Side-chain replacements in a minibinder against a Chloroflexota cupin protein

The starting design is a 69-residue minibinder that lays two helices against a cupin domain-containing protein from Chloroflexota.

Target sequence, possibly one domain of the protein: MAEGQRTRTLDREAAPRNSFERSAKHHAELRQRMQTGRVVIEADKQPWEQTRQGLCRHYLCREADTGSVLYQWKVFIHDIRNHSGKHRHQGGLVIYVIEGEGYTEVNDEKFEWEAGDLLLLPITPGGVVHKHYNKRPGQNCKWMAFIYRNYSDAIGYYLEQKENSPDFK

Starting binder: GRRVSFEEAYERLAEQMNELLMQAAQLLYRAIMQPMSPEEKRELQQQVQELNVELDFLIMQMQQVMRRR

Co-folded model of the target and the binder:
């Protein structure tokens, strides 16, 4: 009994006439993404970006994501050639060290890490002032970072850049 | 008798969120770095979405705590 479906669920009107129609289209796109989107994006096909914090490559990024079911997450690799910038932001950032060894200064305390380690910059009042270092400049040092976008959006993920990475200039 | 201070409420919620963020990141790391069957991908997707729901609930509570400061 599908004969009654000749009335189109979408009007052929080219432009939405109001915010309700725009919202309905947006929600339809989100439902489609939830059902058929990709879980994983291939790392080697994403471009490198220069940022004040360093050299980054994104796997999941809302602005560049083309269909992942996991649109709530921001996931990227940071290539630390010398050291990152120094900045303060709220935590809730998880880091998995992929390659190399380094350390992170948090409020003048030094925390060493190496490939295979998992780091948490925790959610905490006032945020976390930190800076990451490659212990062996000239050798690879890379890590993957994970940010839950719904959290960062909700609190206005505060960023105070104190020093740039030398990889930015 | 004591009321829960902003700092205590914030720290309790932050600890719960930190734990869930770690669990989700470990699942996502596996999905990105390891080959997975289609069934394993669907299971991982479901696990991450369940964690997202819990995180969203905690975020709402955190916003309420922050507004009452």
């Amino acid at each position: 009994m599908a004969e009654g479906q000749r009335t189109r669920t979408l009007d052929r009107e080219a432009a939405p006439r109001n915010s309700f129609e725009r919202s309905a289209k947006h929600h339809a796109e989100l439902r489609q993404r939830m059902q058929t989107g990709r879980v994983v994006i291939e790392a080697d096909k994403q471009p490198w970006e220069q940022t004040r914090q360093g050299l980054c490559r994104h796997y999941l990024c809302r602005e560049a994501d083309t269909g992942s079911v996991l649109y709530q997450w921001k996931v990227f690799i940071h290539d630390i050639r010398n050291h990152s910038g120094k900045h303060r932001h709220q935590g809730g950032l998880v880091i998995y060290v992929i390659e190399g060894e380094g350390y992170t200064e948090v409020n003048d305390e030094k925390f060493e890490w190496e490939a295979g380690d998992l780091l948490l910059l925790p959610i905490t009042p006032g945020g976390v002032v930190h800076k990451h270092y490659n212990k062996r400049p000239g050798q690879n040092c890379k890590w993957m970072a994970f940010i839950y976008r719904n959290y960062s959006d909700a609190i206005g993920y505060y960023l105070e850049q104190k020093e740039n990475s030398p990889d930015f200039k | 008798g004591r009321r829960v201070s902003f700092e205590e409420a914030y720290e309790r919620l932050a600890e719960q969120m930190n734990e869930l963020l770690m669990q989700a990141a470990q699942l996502l790391y596996r999905a990105i770095m390891q080959p997975m069957s289609p069934e394993e991908k669907r299971e991982l997707q479901q696990q991450v979405q369940e964690l997202n729901v819990e995180l969203d609930f905690l975020i709402m509570q955190m916003q309420q705590v922050m507004r009452r400061r």

Helix 1 runs from the target's Ile123 loop across a strand surface that includes Trp73, Val94 and Phe146. Helix 2 hydrogen-bonds to target Val69, Gln72, Trp73, Tyr148 and Asn150. All structures and binding effects here are computed, and only experiments could confirm them. Each design is compared with the baseline, the best design so far, and every replacement is in the binder.

1. Ala14 to Phe, in helix 1, decreases predicted affinity. Alanine touches target Ile123, and the ring also reaches Thr124 and Pro125. However, binder Tyr10 loses its hydrogen bond to target Gln90 and its contacts with Ile123 and Thr124, suggesting that the ring crowds out its neighbor.

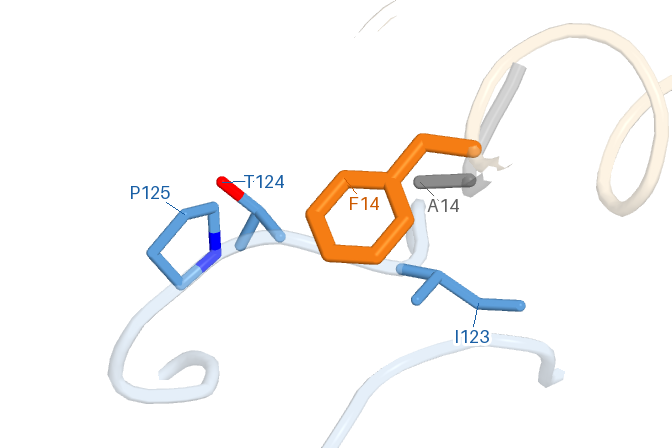
Ala14 to Phe beside Ile123, Thr124 and Pro125, with the old side chain gray, the new one orange and target residues blue. In every panel, a dashed line is a polar contact in that particular model; a bond that most other predictions lack is treated as absent in the text.

2. Leu28 to Phe, in helix 1, underperforms in silico. Both side chains meet target Trp73 and Phe146, but binder Leu21, Tyr29 and Gln49 lose interactions with target Tyr148, Phe146 and Gln72, respectively. The rigid ring may be too bulky here.

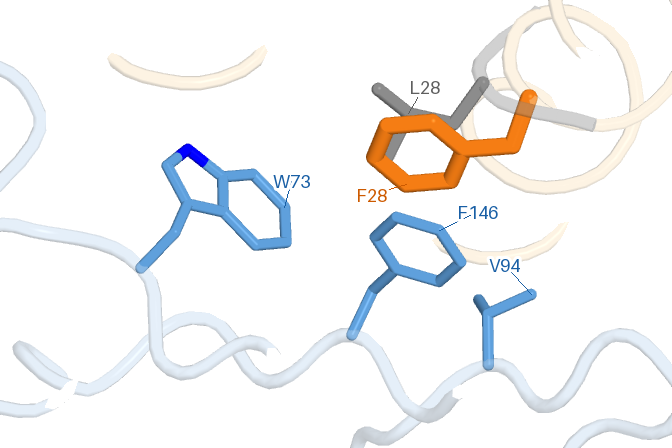
Leu28 to Phe near target Trp73, Val94 and Phe146, with the old binder superposed on the new pose.

3. Ala31 to Leu, in helix 1, leaves predicted affinity about level and is not kept. Alanine grazes target Val39 and Val40, while leucine only brushes Leu70, so the added bulk buries little.

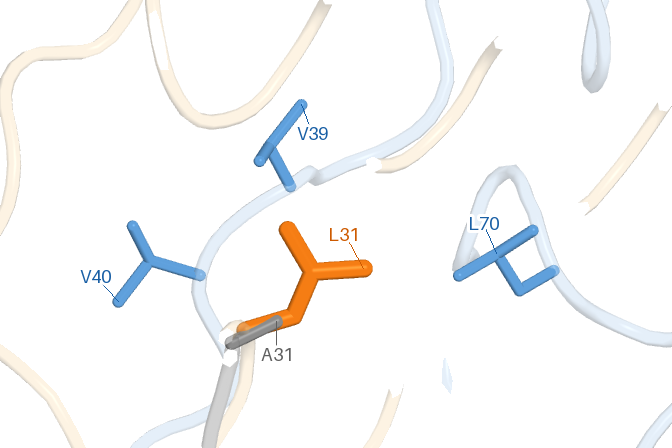
Ala31 to Leu near target Val39, Val40 and Leu70.

4. Tyr10 to Phe with Ile32 to Phe, both in helix 1, is favored by the calculation and becomes the baseline. Phe10 gives up the hydrogen bond to target Gln90 but stays against the Ile123 loop. Phe32 retains target Tyr59 and Met144 and adds Ile41, Leu60 and Val75. Fuller coverage of this hydrophobic patch is a plausible cause, though the two replacements are not separated.

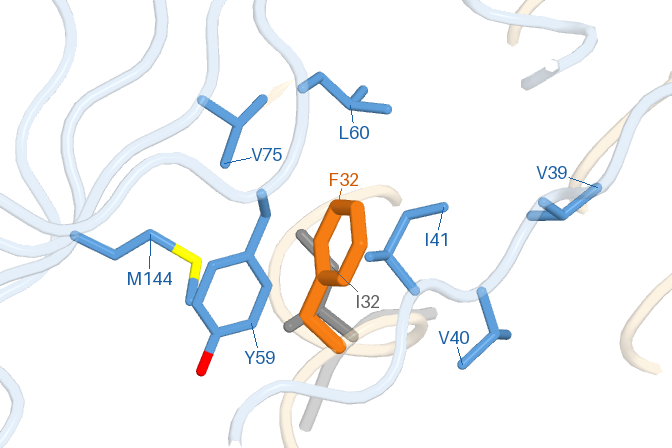
Ile32 to Phe among target Ile41, Tyr59, Leu60, Val75 and Met144.

5. Phe32 to Ile with Gln63 to Ile, in helix 2, scores about even, so the baseline stands. Ile32 lets go of target Ile41 and Leu60, and Ile63 cannot make glutamine's hydrogen bond to the target's Ala154 backbone. The contacts do not explain the tie, which cautions against crediting Phe32 alone for the preceding gain.

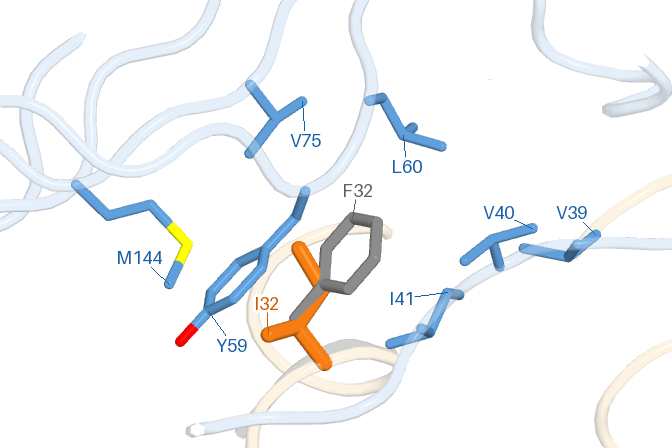
Phe32 to Ile among target Ile41, Tyr59, Leu60, Val75 and Met144.

6. Leu55 to Ile, in helix 2, is predicted to bind worse. Contact with target Tyr148 persists, but binder Asn18 loses target Pro122 and its hydrogen bond to the Ile123 backbone, and binder Leu21 leaves target Trp73. Branching close to the backbone may shift how the helices sit together.

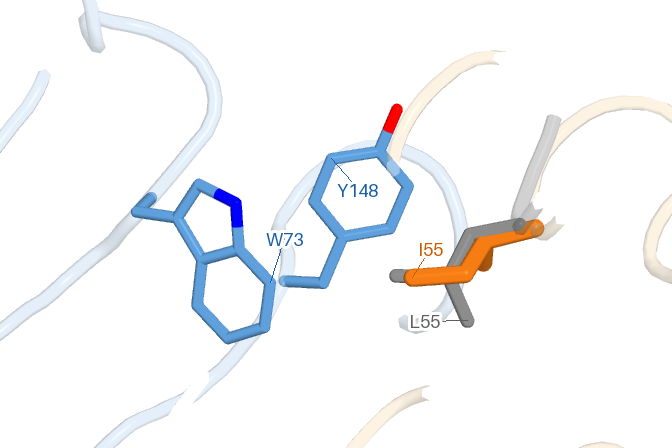
Leu55 to Ile beside target Trp73 and Tyr148.

7. Tyr29 to Phe in helix 1, with Asp56 to Tyr in helix 2, scores far below the baseline. Tyr29 had rested against target Tyr96, Met144 and Phe146, while Asp56 hydrogen-bonded to Tyr148 and Asn150. The binder can no longer be placed reliably. Swapping a compact carboxylate for a large ring could be responsible, but so could losing the Tyr29 hydroxyl.

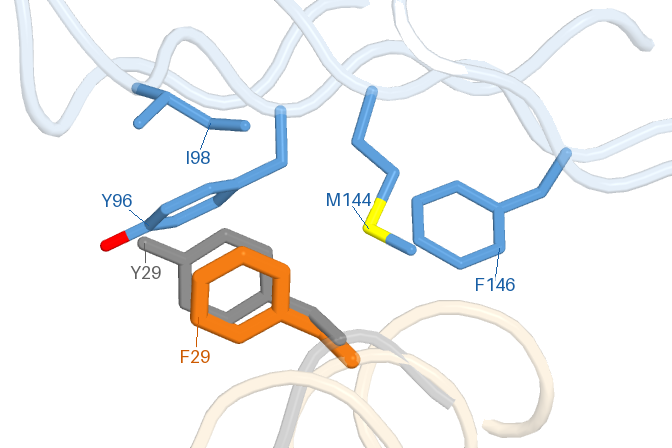
Tyr29 to Phe near target Tyr96, Ile98, Met144 and Phe146.

8. Leu21 to Phe, in helix 1, makes little difference to predicted affinity and is set aside. The ring keeps target Gly92 and Tyr148 and exchanges Trp73 and Ile123 for Tyr151, while binder Asn18 loses its hydrogen bond to Ile123. Contacts seem to be redistributed without net benefit.

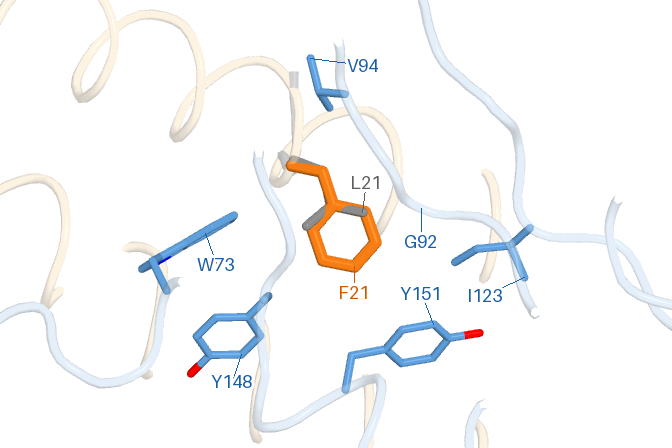
Leu21 to Phe among target Trp73, Gly92, Ile123, Tyr148 and Tyr151.

9. Asn18 to Glu, in helix 1, increases predicted affinity and is carried forward. Glutamate keeps target Leu120, Ile123 and the hydrogen bond to the Ile123 backbone, but loses Pro122. No added contact explains the gain; glutamate's greater helix propensity or a stronger, charged hydrogen bond might.

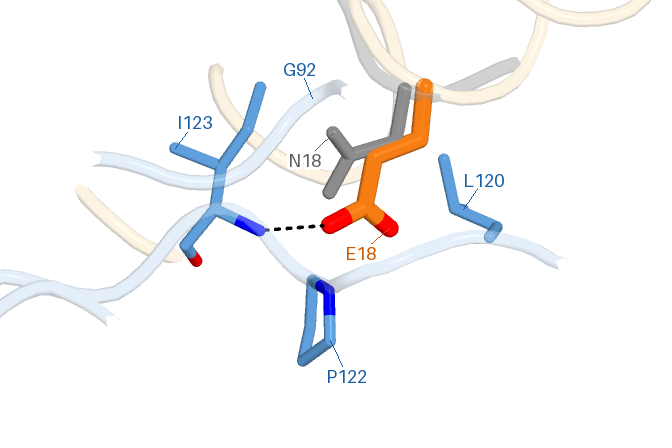
Asn18 to Glu beside target Leu120, Pro122 and Ile123.

10. Glu11 to Arg, Leu28 to Ile and Pro38 to Leu together outperform the baseline in silico and replace it. In helix 1, Arg11 just reaches target Ile123, and Ile28 adds Leu70 to Trp73 and Phe146. In helix 2, Leu38 meets target Val39 where proline had no lasting contact, and binder Gln45 gains a hydrogen bond to that residue's backbone. A closer fit to these loops may outweigh lost contacts with target Thr124 and Met144, but no single replacement can be credited.

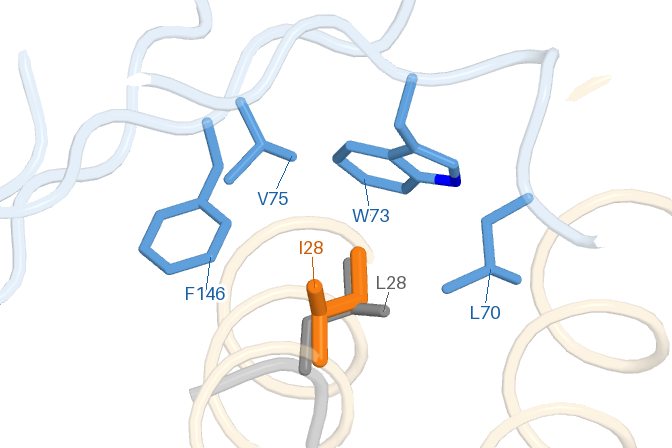
Leu28 to Ile among target Leu70, Trp73, Val75 and Phe146.

11. Glu18 to Leu with Tyr29 to Asp is strongly disfavored by the calculation. No dependable binding arrangement emerges. Leucine cannot make glutamate's hydrogen bond to target Ile123, and aspartate puts a charge where a ring lay against target Tyr96. Either could account for the result.

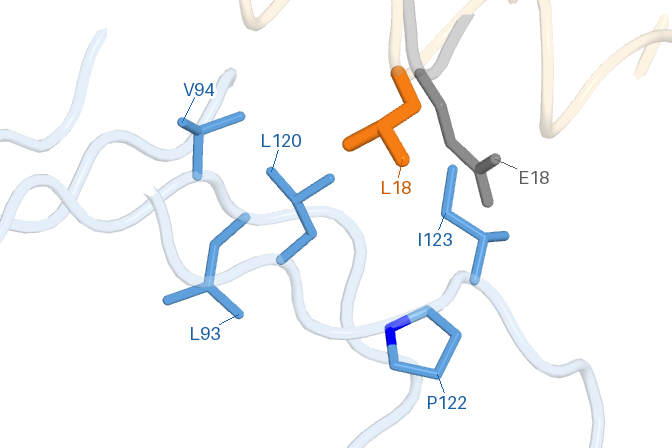
Glu18 to Leu near target Val94, Leu120, Pro122 and Ile123.

12. Met66 to Leu, near the end of helix 2, performs much like the baseline in silico and is not adopted. Methionine's contact with target Ile155 fades to a graze, suggesting that this edge contributes little.

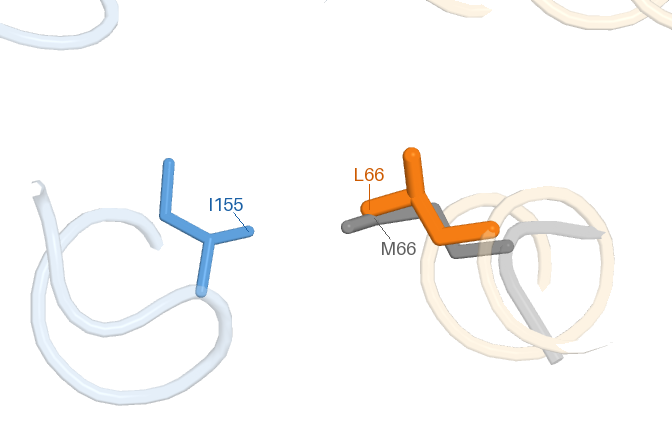
Met66 to Leu beside target Ile155.

13. Phe10 to His is neutral in the calculation, so phenylalanine stays. Histidine retains target Ile123 and Pro125 and adds Thr124. This loop appears to accept a more polar ring equally well.

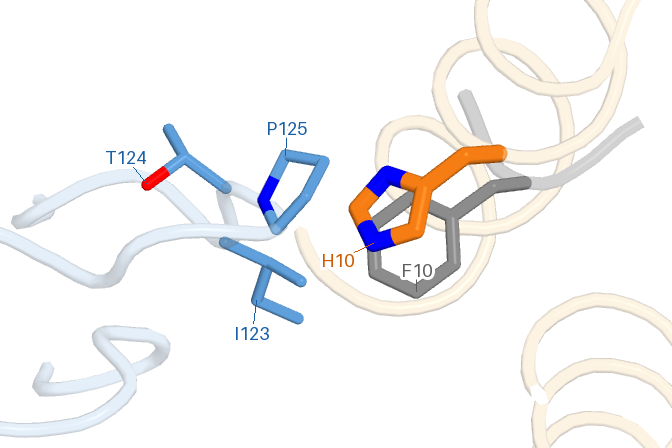
Phe10 to His beside target Ile123, Thr124 and Pro125.

14. Leu21 to Phe, now on the newer baseline, again leaves predicted binding about unchanged and is not kept. The ring gains target Ile123 and Tyr151 but gives up Trp73, apparently an even trade.

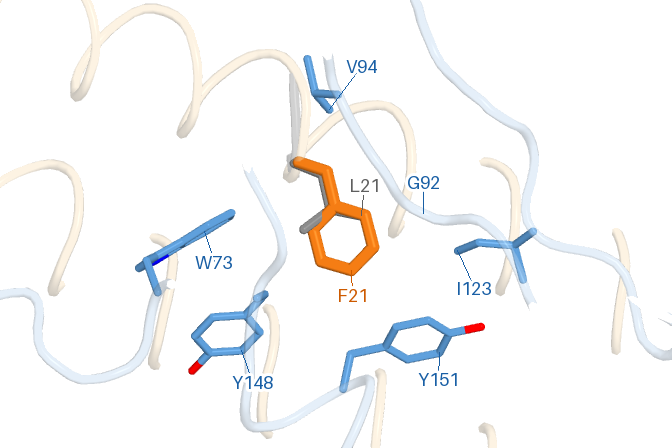
Leu21 to Phe among target Trp73, Gly92, Ile123, Tyr148 and Tyr151.

15. Ile59 to His, in helix 2, scores alongside the baseline without displacing it. Histidine keeps target Asn150 and Tyr151 but loses Tyr148. The site seems to tolerate some polarity.

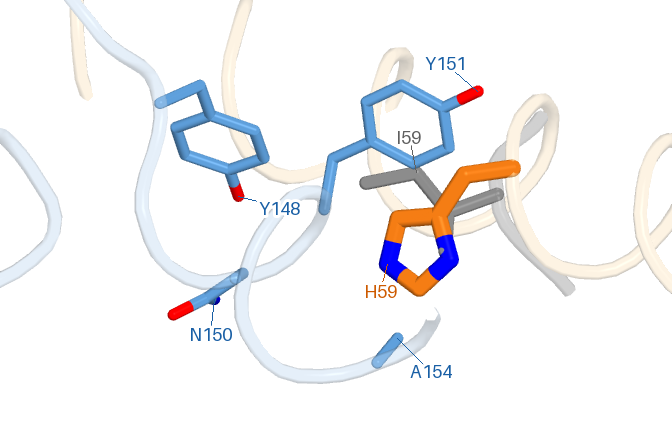
Ile59 to His near target Tyr148, Asn150 and Tyr151.

16. Phe32 to Ser lowers predicted affinity. The small polar side chain abandons target Ile41, Tyr59 and Leu60, and binder Gln45 loses its hydrogen bond to target Val39. Together with the isoleucine design, this suggests a need for hydrophobic bulk, though not necessarily a ring.

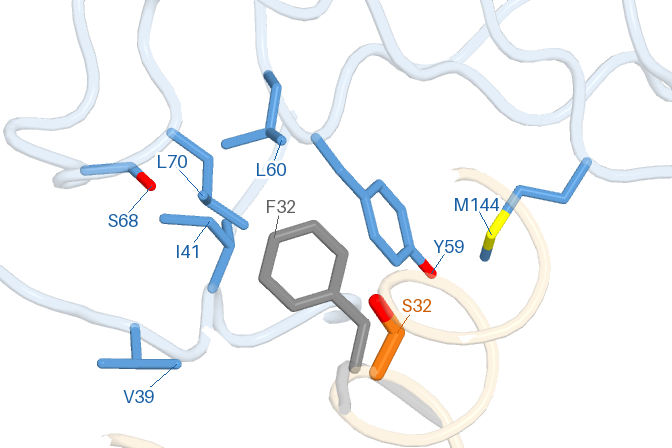
Phe32 to Ser near target Val39, Ile41, Tyr59 and Leu60.

17. Gln49 to Lys, in helix 2, is predicted to bind about as well, and glutamine stays. Hydrogen bonds to target Gln72 and the Val69 backbone give way to one with the Met34 backbone, which may compensate.

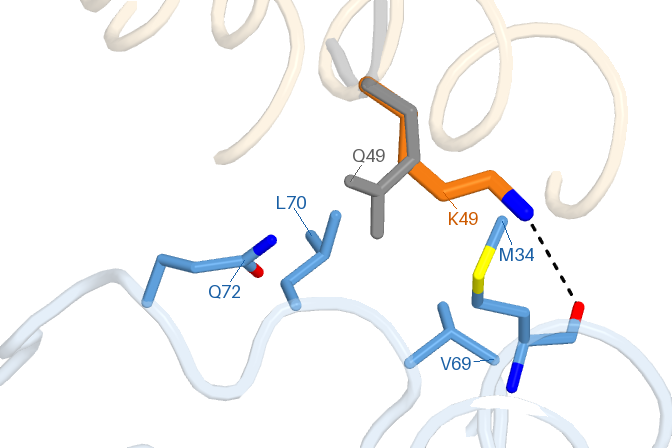
Gln49 to Lys near target Met34, Val69 and Gln72.

18. Ile59 to Val has no clear effect on predicted affinity and is not retained. Like histidine, the shorter valine keeps target Asn150 and Tyr151 while losing Tyr148, so that contact looks dispensable at this position.

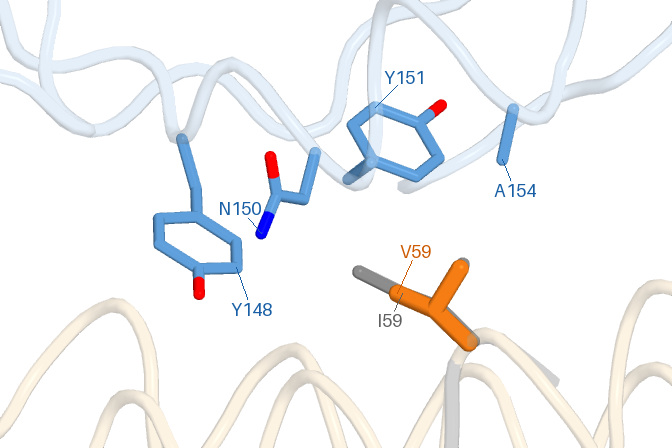
Ile59 to Val near target Tyr148, Asn150 and Tyr151.

The best overall is design 10, which combines Phe10, Arg11, Glu18, Ile28, Phe32 and Leu38. It is predicted to bind far better than the start, with a confidently modelled interface.

Final binder: GRRVSFEEAFRRLAEQMEELLMQAAQLIYRAFMQPMSLEEKRELQQQVQELNVELDFLIMQMQQVMRRR

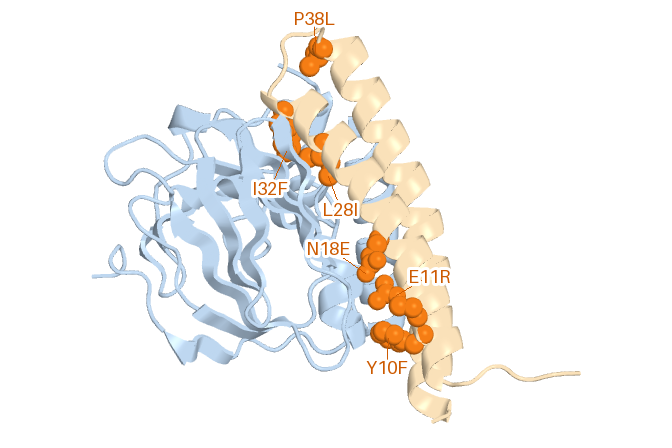
The final complex, with the target pale blue, the binder pale orange and side chains that differ from the start as orange spheres.

For this target, the predictions favor a hydrophobic binder face with hydrogen bonds alongside it. Binder positions 21, 28 and 55 cover target Trp73, Phe146 and Tyr148, with leucine or phenylalanine suiting 21, isoleucine or leucine 28, and leucine 55. Position 32 needs a sizeable nonpolar side chain against target Tyr59 and its neighbors. At the target's Ile123 loop, the calculations favor a ring at binder position 10, alanine at 14 and glutamate at 18. Binder Gln45, Asn52 and Asp56 supply further hydrogen bonds, while positions 31, 49, 59 and 66 tolerate the alternatives tried.

The predictions disfavor phenylalanine at 14 or 28, isoleucine at 55 and serine at 32. Binder Tyr29 and Asp56 are safest left alone, although the large predicted losses involving them come only from paired replacements.